Fitting a nanobody to a Bacillus helix-turn-helix protein

A helical surface that mixes greasy side chains with charged ones poses a chemical problem: a binder must shield the hydrophobic parts from water without leaving buried charges unpaired. The target here, a helix-turn-helix domain-containing protein from Bacillus, presents such a surface to a nanobody and its three binding loops, CDR1 to CDR3. All structures and binding effects below are computed, not measured.

Target sequence: MSYQEHVKTIQETLIYIEQYLKDDLPLQTLAKHAGYSRFHFHRMFKKVMKKSVVDYIRARRMTQAAKDLIHTDQRAIDIALQYRFGSQESFPRAFKKIYDMSPVRYRRLLKNVIDK

Starting nanobody: EVQLVESGGGLVQPGGSLRLSCAASGFPFRYYYMYWVRQAPGKGLEWVATISPFRGRTYYVDSVKGRFTISRDNAKKSLYLQMNSLRAEDTAVYYCARSLFFPRFPGLGYYDFDYRGQGTLVTVSS

Here is the predicted structure of the unmutated complex.
Amino acid sequence: MSYQEHVKTIQETLIYIEQYLKDDLPLQTLAKHAGYSRFHFHRMFKKVMKKSVVDYIRARRMTQAAKDLIHTDQRAIDIALQYRFGSQESFPRAFKKIYDMSPVRYRRLLKNVIDK
Amino acid sequence: EVQLVESGGGLVQPGGSLRLSCAASGFPFRYYYMYWVRQAPGKGLEWVATISPFRGRTYYVDSVKGRFTISRDNAKKSLYLQMNSLRAEDTAVYYCARSLFFPRFPGLGYYDFDYRGQGTLVTVSS
């Protein structure tokens, strides 16, 4: 299989990840979806994406959590749990590193900006 | 209507400099992550740089670190890219783009922008 065929397979895996971001996405499930062993999938994903699949999924979950903060009235803790952030302190800390403010402050500032 | 209008492209010799500008209108610019992407002839889009709306944090693809500087002026609704020490591989059409959310940055060029301009051509050649 050529490198470009590996790239296409990883791209299809990204589509799968987007569809199931709120679900458990263990390496074995993703590797099976891609048609690779766990070892080969981990290596190929990191080679193509320059990041581990775990780090990629966490970043995507953070983006979708930010969208839900603005688009819904759900509590930040419930959003964090839905996207599988493991502790109450880990989500606000990780969020602040990216958005430079707490999830609650982010919601307050930006809730109506999404119209444009 | 949303508009992003890039300018400042042109022909420059290797080692030279250019400053790109992007004039934004039709949206609350100060709340958006803004970024530059580029497309070399026959290639896909490549992310170049991003600037945060909140504290002005900047992010660069490794190939341009130390050579390019992204900046913004929220009062003028303008985004800039100062490009120094230009190389032939920097030849591309450069686009200004926006995203309300922190963008994805993979090696594959998946981007979360929802609007980009028409681009400005930068050619680095002897």
């Amino acid at each position: 299989m050529s490198y470009q065929e590996h790239v296409k397979t990883i791209q299809e895996t990204l589509i799968y990840i987007e569809q199931y971001l709120k679900d458990d996405l263990p390496l074995q499930t993703l590797a099976k979806h891609a048609g690779y062993s766990r070892f080969h999938f981990h290596r190929m994903f990191k080679k193509v994406m320059k990041k581990s699949v775990v780090d990629y999924i966490r970043a995507r979950r953070m983006t979708q959590a930010a969208k839900d903060l603005i688009h819904t009235d759900q509590r930040a803790i419930d959003i964090a749990l839905q996207y599988r952030f493991g502790s109450q302190e880990s989500f606000p800390r990780a969020f602040k590193k990216i958005y430079d403010m707490s999830p609650v402050r982010y919601r307050r500032l930006l809730k109506n900006v999404i119209d444009k | 209507e949303v508009q992003l209008v890039e300018s400042g492209g042109g022909l420059v010799q290797p080692g030279g400099s250019l400053r790109l500008s992007c004039a934004a209108s039709g949206f609350p610019f100060r709340y958006y992550y803004m970024y530059w992407v580029r497309q070399a002839p026959g290639k896909g889009l490549e992310w170049v740089a991003t600037i945060s709306p909140f504290r002005g944090r900047t992010y660069y693809v490794d190939s341009v670190k130390g050579r390019f500087t992204i900046s913004r002026d929220n009062a003028k609704k303008s985004l800039y890219l100062q490009m120094n020490s230009l190389r032939a591989e920097d030849t591309a059409v450069y686009y200004c783009a926006r995203s309300l959310f922190f963008p994805r940055f993979p090696g594959l060029g998946y981007y979360d922008f929802d609007y980009r301009g028409q681009g400005t051509l930068v050619t680095v050649s002897s």

Numbering runs sequentially along each chain, without an antibody scheme. Each design is made from, and compared with, the best so far, called the incumbent.

Design 1. Problem: What do Tyr33→Phe in CDR1 and Tyr110→Asn in CDR3 do? Solution: Together they are predicted to strengthen binding greatly, and both carry forward. Phe33 still rests against target Tyr99 but lacks the hydroxyl that bonded to the backbone of target Ile98. Asn110 gives up tyrosine's contact with target Leu14, while binder Phe54 shifts from target Tyr99 to Leu109. These contacts do not readily explain the gain, and neither mutation can be credited alone.

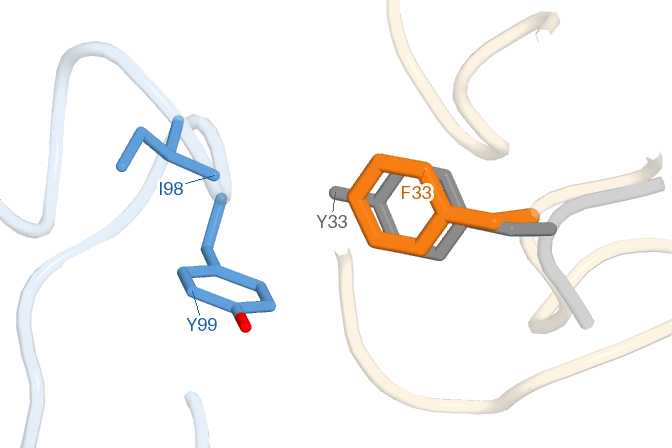
Tyr33→Phe beside target Ile98 and Tyr99, with the old side chain gray, the new one orange and target residues blue. Dashes in these pictures mark polar contacts in a single prediction; the text follows the consensus of the predictions, so the two can differ.

Design 2. Problem: How does Phe54→Asn in CDR2 fare? Solution: It is predicted to weaken binding sharply. The ring lay against target Asp100, Met101 and Leu109, whereas asparagine reaches only Asp100, and neighbouring binder Arg55 loses its backbone hydrogen bond. A small polar amide probably cannot cover this hydrophobic patch.

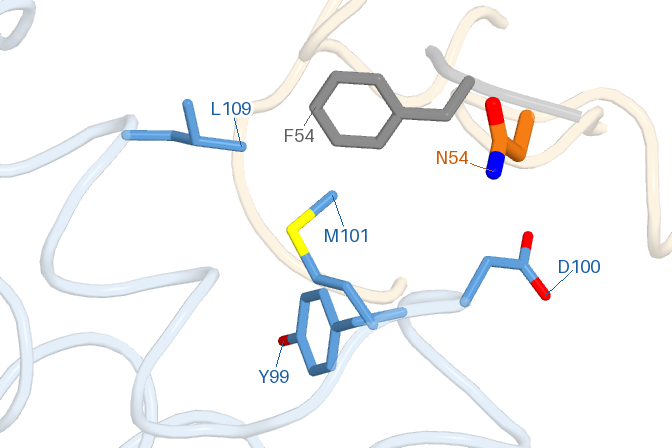
Phe54→Asn with target Tyr99, Asp100, Met101 and Leu109.

Design 3. Problem: What follows from Arg57→Gln in CDR2 with Phe101→Tyr in CDR3? Solution: Binding is predicted to weaken. Glutamine loses arginine's salt bridge to target Asp100 and its hydrogen bond to the backbone of target Lys97. Tyrosine keeps target Ala66, Lys67 and Ile70 but trades His71 for Thr63. Either mutation could be responsible.

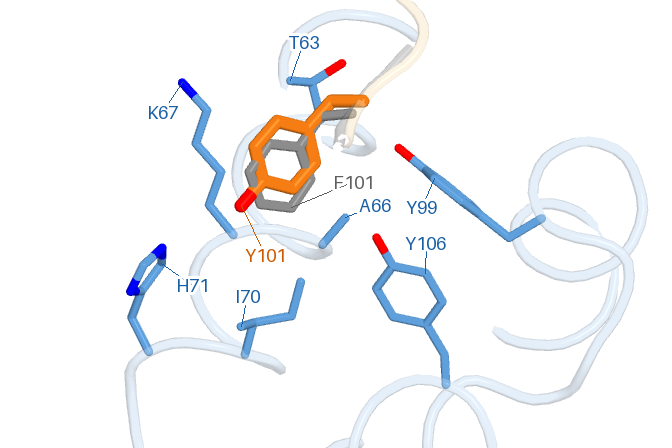
Phe101→Tyr among target Thr63, Ala66, Lys67, Ile70 and His71.

Design 4. Problem: What about Phe33→His with Leu100→Ile in CDR3? Solution: The pair is predicted to weaken binding. Histidine still meets target Tyr99, though with a more polar ring. Isoleucine keeps target Leu110 and adds Ile114, but leucine's backbone hydrogen bond to target Tyr106 disappears. The polarity or the missing bond may outweigh the added packing.

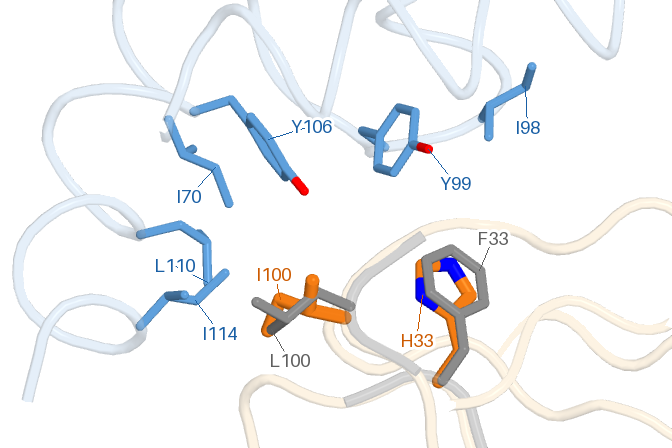
Leu100→Ile and Phe33→His near target Tyr99, Tyr106, Leu110 and Ile114.

Design 5. Problem: How do two added hydroxyls, Phe54→Tyr and Phe101→Tyr, affect the interface? Solution: Much weaker binding is predicted. Tyr54 retains target Met101 but leaves Asp100 and Leu109, and Tyr101 again swaps target His71 for Thr63. Hydroxyls are costly to bury without a partner, which might matter at either position.

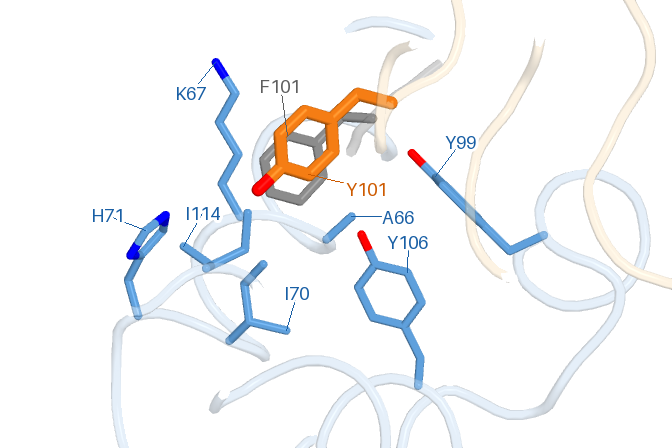
Phe101→Tyr beside target Ala66, Lys67, Ile70 and His71.

Design 6. Problem: What happens with Tyr31→Ser in CDR1 plus Arg57→Gln? Solution: They are predicted to weaken binding substantially. Tyr31 covered target Leu109 and Val113, while the short serine only grazes Leu110. Gln57 brushes target Lys97 without arginine's polar bonds. A hydrophobic contact and a charge pair thus vanish together, and their costs cannot be separated.

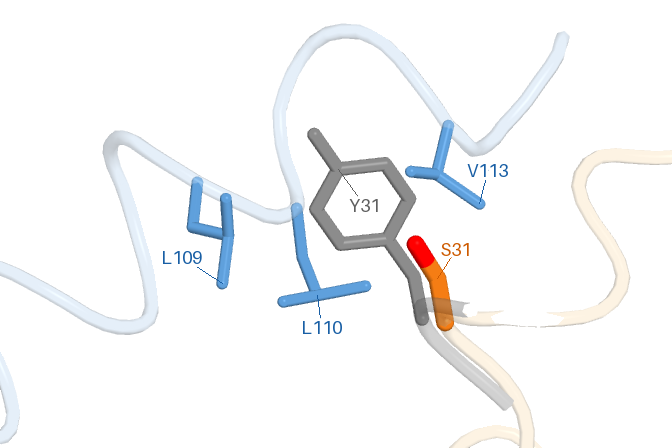
Tyr31→Ser with target Leu109, Leu110 and Val113.

Design 7. Problem: What does Phe101→Ala do by itself? Solution: The mutation is predicted to weaken binding. Phenylalanine spanned Ala66, Lys67, Ile70 and His71 along a target helix; alanine touches just Thr63 and Lys67. The ring's reach across neighbouring helical turns appears to matter.

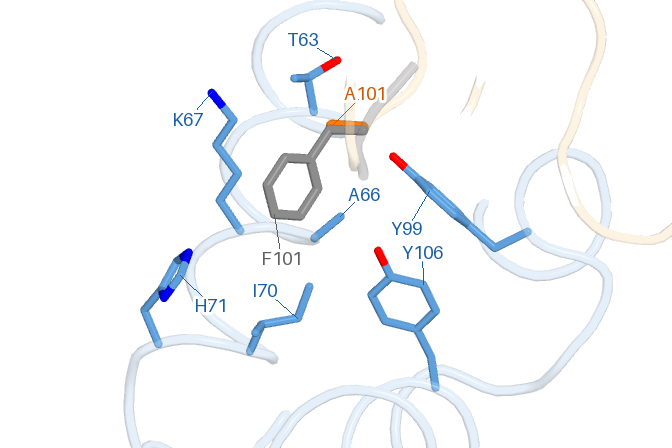
Phe101→Ala among target Thr63, Ala66, Lys67, Ile70 and His71.

Design 8. Problem: How does the charge reversal Arg57→Asp play out? Solution: Predicted binding weakens. The bonds to target Lys97 and Asp100 go, and aspartate finds no lasting contact. As a lone mutation, it suggests that a long, positive side chain suits this spot beside the target's acidic loop residue.

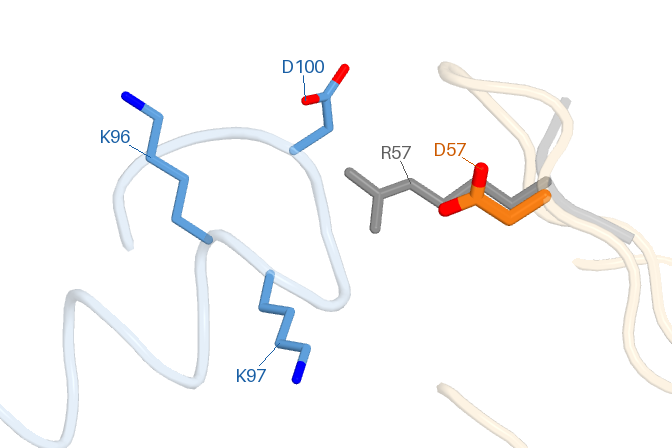
Arg57→Asp near target Lys96, Lys97 and Asp100.

Design 9. Problem: What comes of Phe101→Trp with Asp112→Gln, both in CDR3? Solution: They are predicted to weaken binding greatly. Tryptophan, although larger, loses target Ile70 and His71 while gaining Thr63. Neutral glutamine forfeits aspartate's salt bridges with target Arg60 and Lys67. Both shape and charge may contribute.

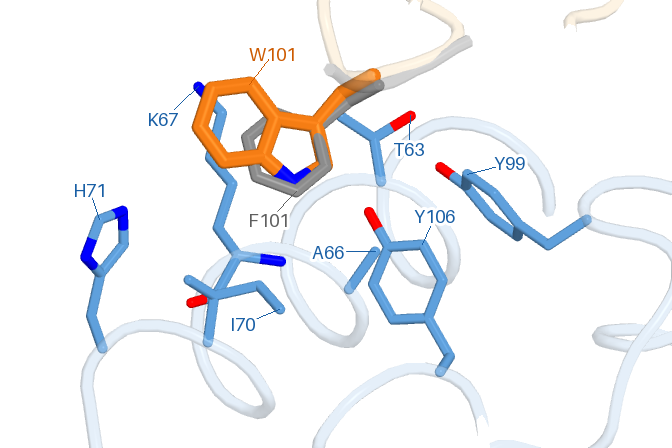
Phe101→Trp with target Thr63, Ala66, Lys67, Ile70 and His71.

Design 10. Problem: What is the effect of Leu100→Val? Solution: A large weakening is predicted. Leucine's backbone hydrogen bond to target Tyr106 and its packing against Leu110 give way to glancing contacts with target Lys67 and Tyr99. Valine and isoleucine both branch next to the backbone and both lose that bond, so such branching may disturb the loop's placement.

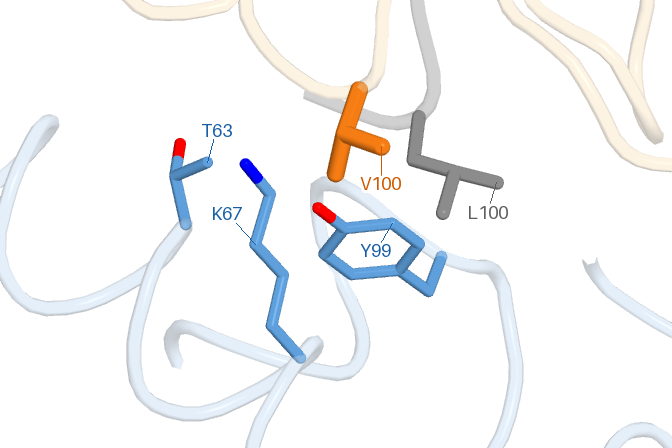
Leu100→Val near target Thr63, Lys67 and Tyr99, with the old binder superimposed on the new pose.

Design 11. Problem: Where do Tyr31→Trp and Phe101→Glu lead? Solution: Binding is predicted to weaken severely. The nanobody cannot be placed reliably on the target, so no new contacts can be read. Putting a charge where Phe101 covered target Ala66 and Ile70 could be costly, as could extra bulk beside target Leu109 and Val113.

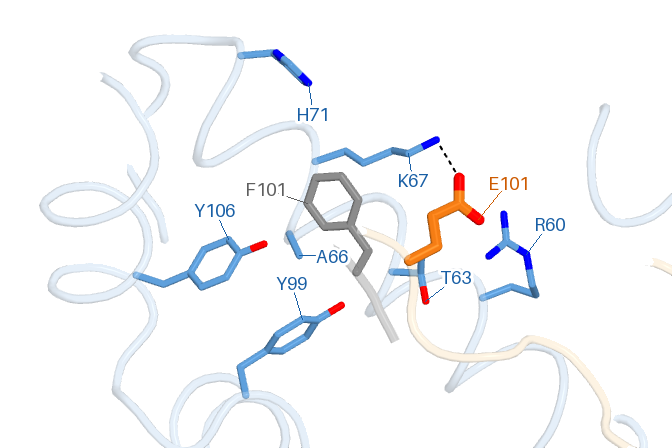
Phe101→Glu with target Arg60, Thr63, Ala66, Lys67 and His71.

Design 12. Problem: How does Tyr31→Arg combine with Leu108→Tyr in CDR3? Solution: The combination is predicted to weaken binding. Arginine preserves the contacts with target Leu109 and Val113. Leu108 nestled against target Gln11, Val48 and Met49, whereas tyrosine merely skims Tyr3, Leu14, Val48 and Met49. Looser packing may contribute, though binder Phe54 also loses target Leu109, and binder Arg55 its backbone hydrogen bond.

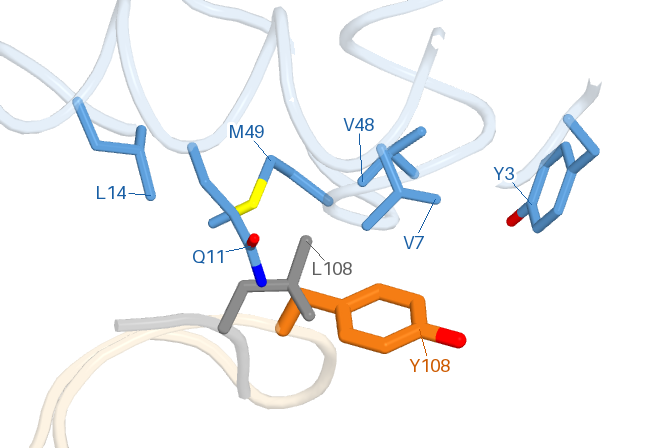
Leu108→Tyr among target Tyr3, Gln11, Leu14, Val48 and Met49.

Design 13. Problem: What do Arg55→Gly in CDR2 and Arg104→Pro in CDR3 bring? Solution: The prediction is weaker binding. Arg55 held target Asp100 through packing, a salt bridge and a backbone hydrogen bond. Glycine keeps none of these, although binder Ser52 picks up a bond to that aspartate. Position 104 has no stable contact before or after, making glycine the likelier, but unproven, cause.

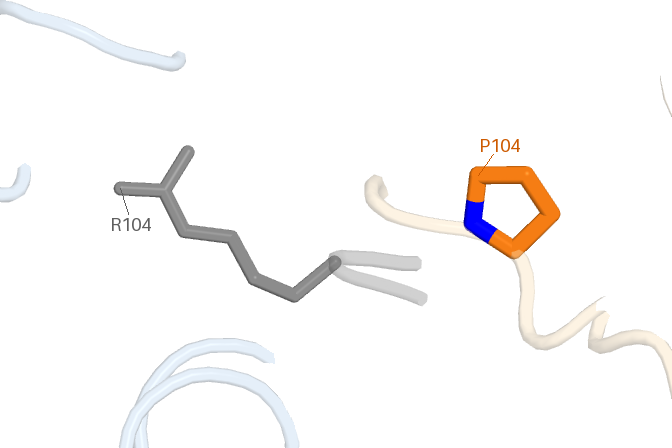
Arg104→Pro, with the old binder superimposed on the new pose and no target residue near enough to draw.

Design 14. Problem: What about Arg55→Lys with Pro106→Leu in CDR3? Solution: Predicted binding is essentially unchanged, and the incumbent stays. Lysine retains the packing and backbone hydrogen bond with target Asp100 but loses the salt bridge, hinting that this bridge is dispensable. Leucine just grazes target Lys51, where proline had no regular partner.

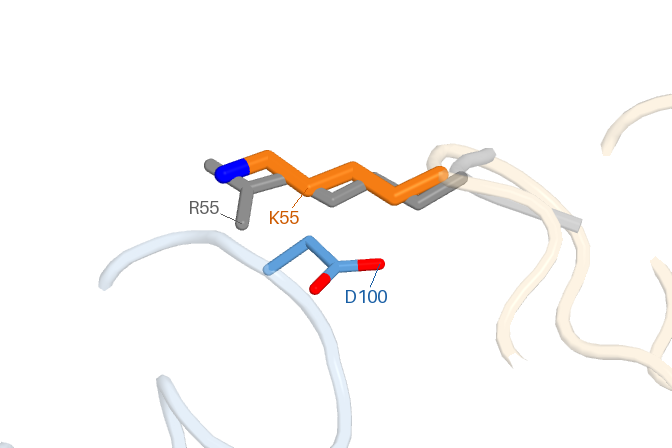
Arg55→Lys beside target Asp100.

Design 15. Problem: How does Pro103→Leu in CDR3 fare? Solution: It is predicted to strengthen binding, and this design becomes the incumbent. Both residues only brush target Thr63, so direct contact does not explain the gain. Binder Leu108 moves from target Val48 to Leu14, perhaps because removing proline's backbone constraint lets the loop settle differently.

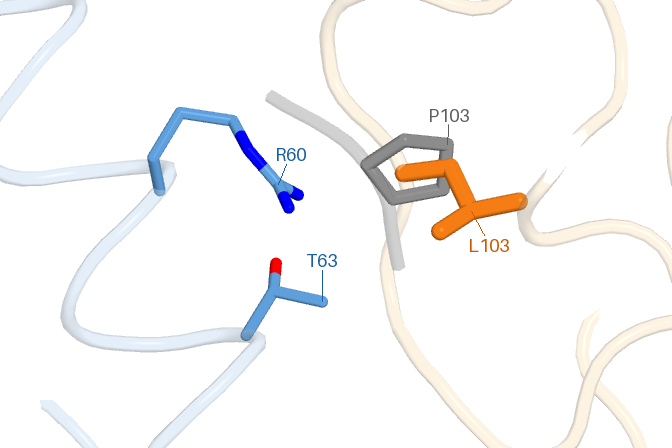
Pro103→Leu near target Arg60 and Thr63.

Design 16. Problem: What follows from Pro28→Thr in CDR1 with Arg104→Pro? Solution: Binding is predicted to stay about level, and neither mutation is kept. Threonine drops a faint contact with target Val113. Pro104 keeps target Ala59, adds Arg60 and removes a positive charge near target Lys51. Its apparent tolerance here further implicates glycine in design 13.

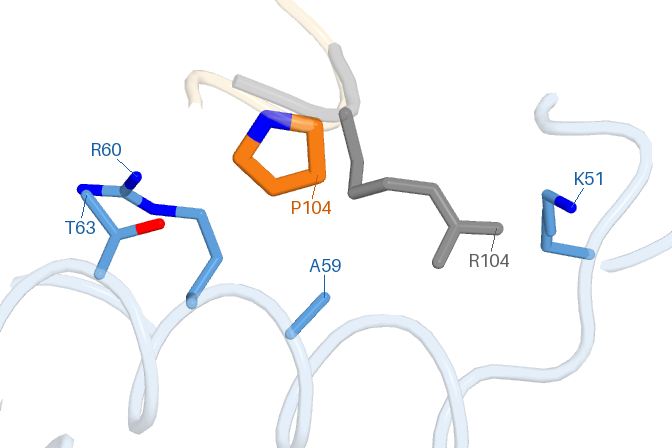
Arg104→Pro with target Lys51, Ala59, Arg60 and Thr63.

Design 17. Problem: What does Ser52→Arg in CDR2 do? Solution: This mutation is predicted to weaken binding. Serine scarcely reached target Asp100; arginine forms a salt bridge with it and hydrogen bonds to the backbones of target Lys97 and Ile98. However, binder Arg57 loses its own bridge to that aspartate, suggesting that the arginines compete for one partner.

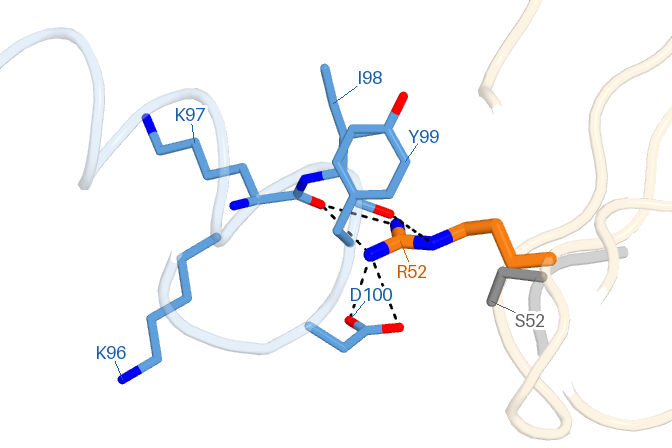
Ser52→Arg beside target Lys97, Ile98 and Asp100.

Design 18. Problem: What is the effect of Phe105→Trp in CDR3? Solution: Little change in binding is predicted, so the incumbent stands. Tryptophan keeps target Lys51, Tyr56 and Ala59 and adds Met49, while binder Arg55 gains a salt bridge to target Asp100. Either ring seems adequate for this patch.

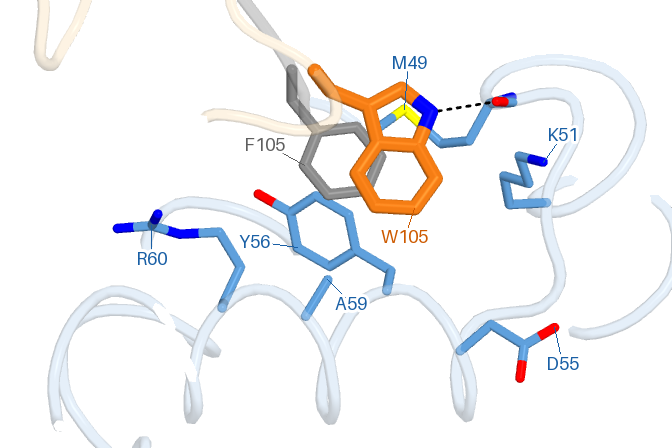
Phe105→Trp among target Met49, Lys51, Tyr56 and Ala59.

The best overall is design 15, carrying Tyr33→Phe, Pro103→Leu and Tyr110→Asn. Its interface is modelled with confidence, and it is predicted to bind much more strongly than the starting nanobody.

Final sequence: EVQLVESGGGLVQPGGSLRLSCAASGFPFRYYFMYWVRQAPGKGLEWVATISPFRGRTYYVDSVKGRFTISRDNAKKSLYLQMNSLRAEDTAVYYCARSLFFLRFPGLGNYDFDYRGQGTLVTVSS

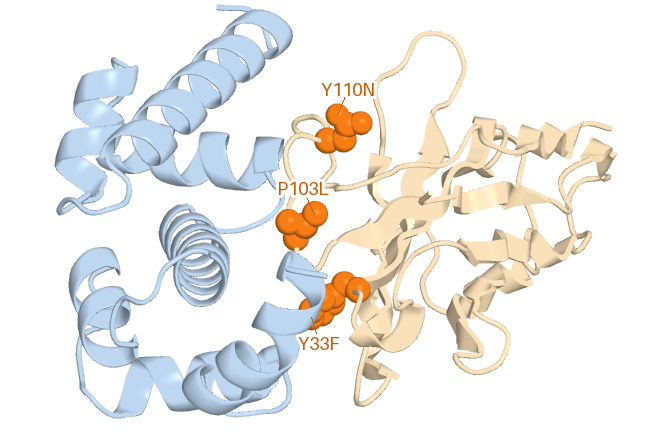
The whole final complex, with the target pale blue, the binder pale orange and side chains that differ from the start as orange spheres.

What does this target want from a binder? The predictions favor closely fitted hydrophobic side chains: Phe101 along the target helix from Ala66 to His71, Phe54 over target Met101 and Leu109, and Leu100 with its backbone hydrogen bond to target Tyr106. Binder position 105 accepts phenylalanine or tryptophan, and leucine is preferred to proline at 103. Binder Tyr31, Phe33, Leu108 and Asn110 are also favored, though only on evidence from paired mutations.

Around that packing, the predictions favor specific polar partners. Binder Arg57 pairs with target Asp100, and arginine or lysine at 55 maintains a backbone bond to the same residue. Binder Asp112, changed only in a pair, meets target Lys67, while binder Phe102, never varied, makes backbone hydrogen bonds with target Thr63 and Tyr99.

On the binder, the computed results argue against a small polar residue at 54, an acid at 57, branching next to the backbone at 100, replacing the plain phenyl ring at 101, and a competing arginine at 52. Extra contacts alone do not assure stronger predicted binding.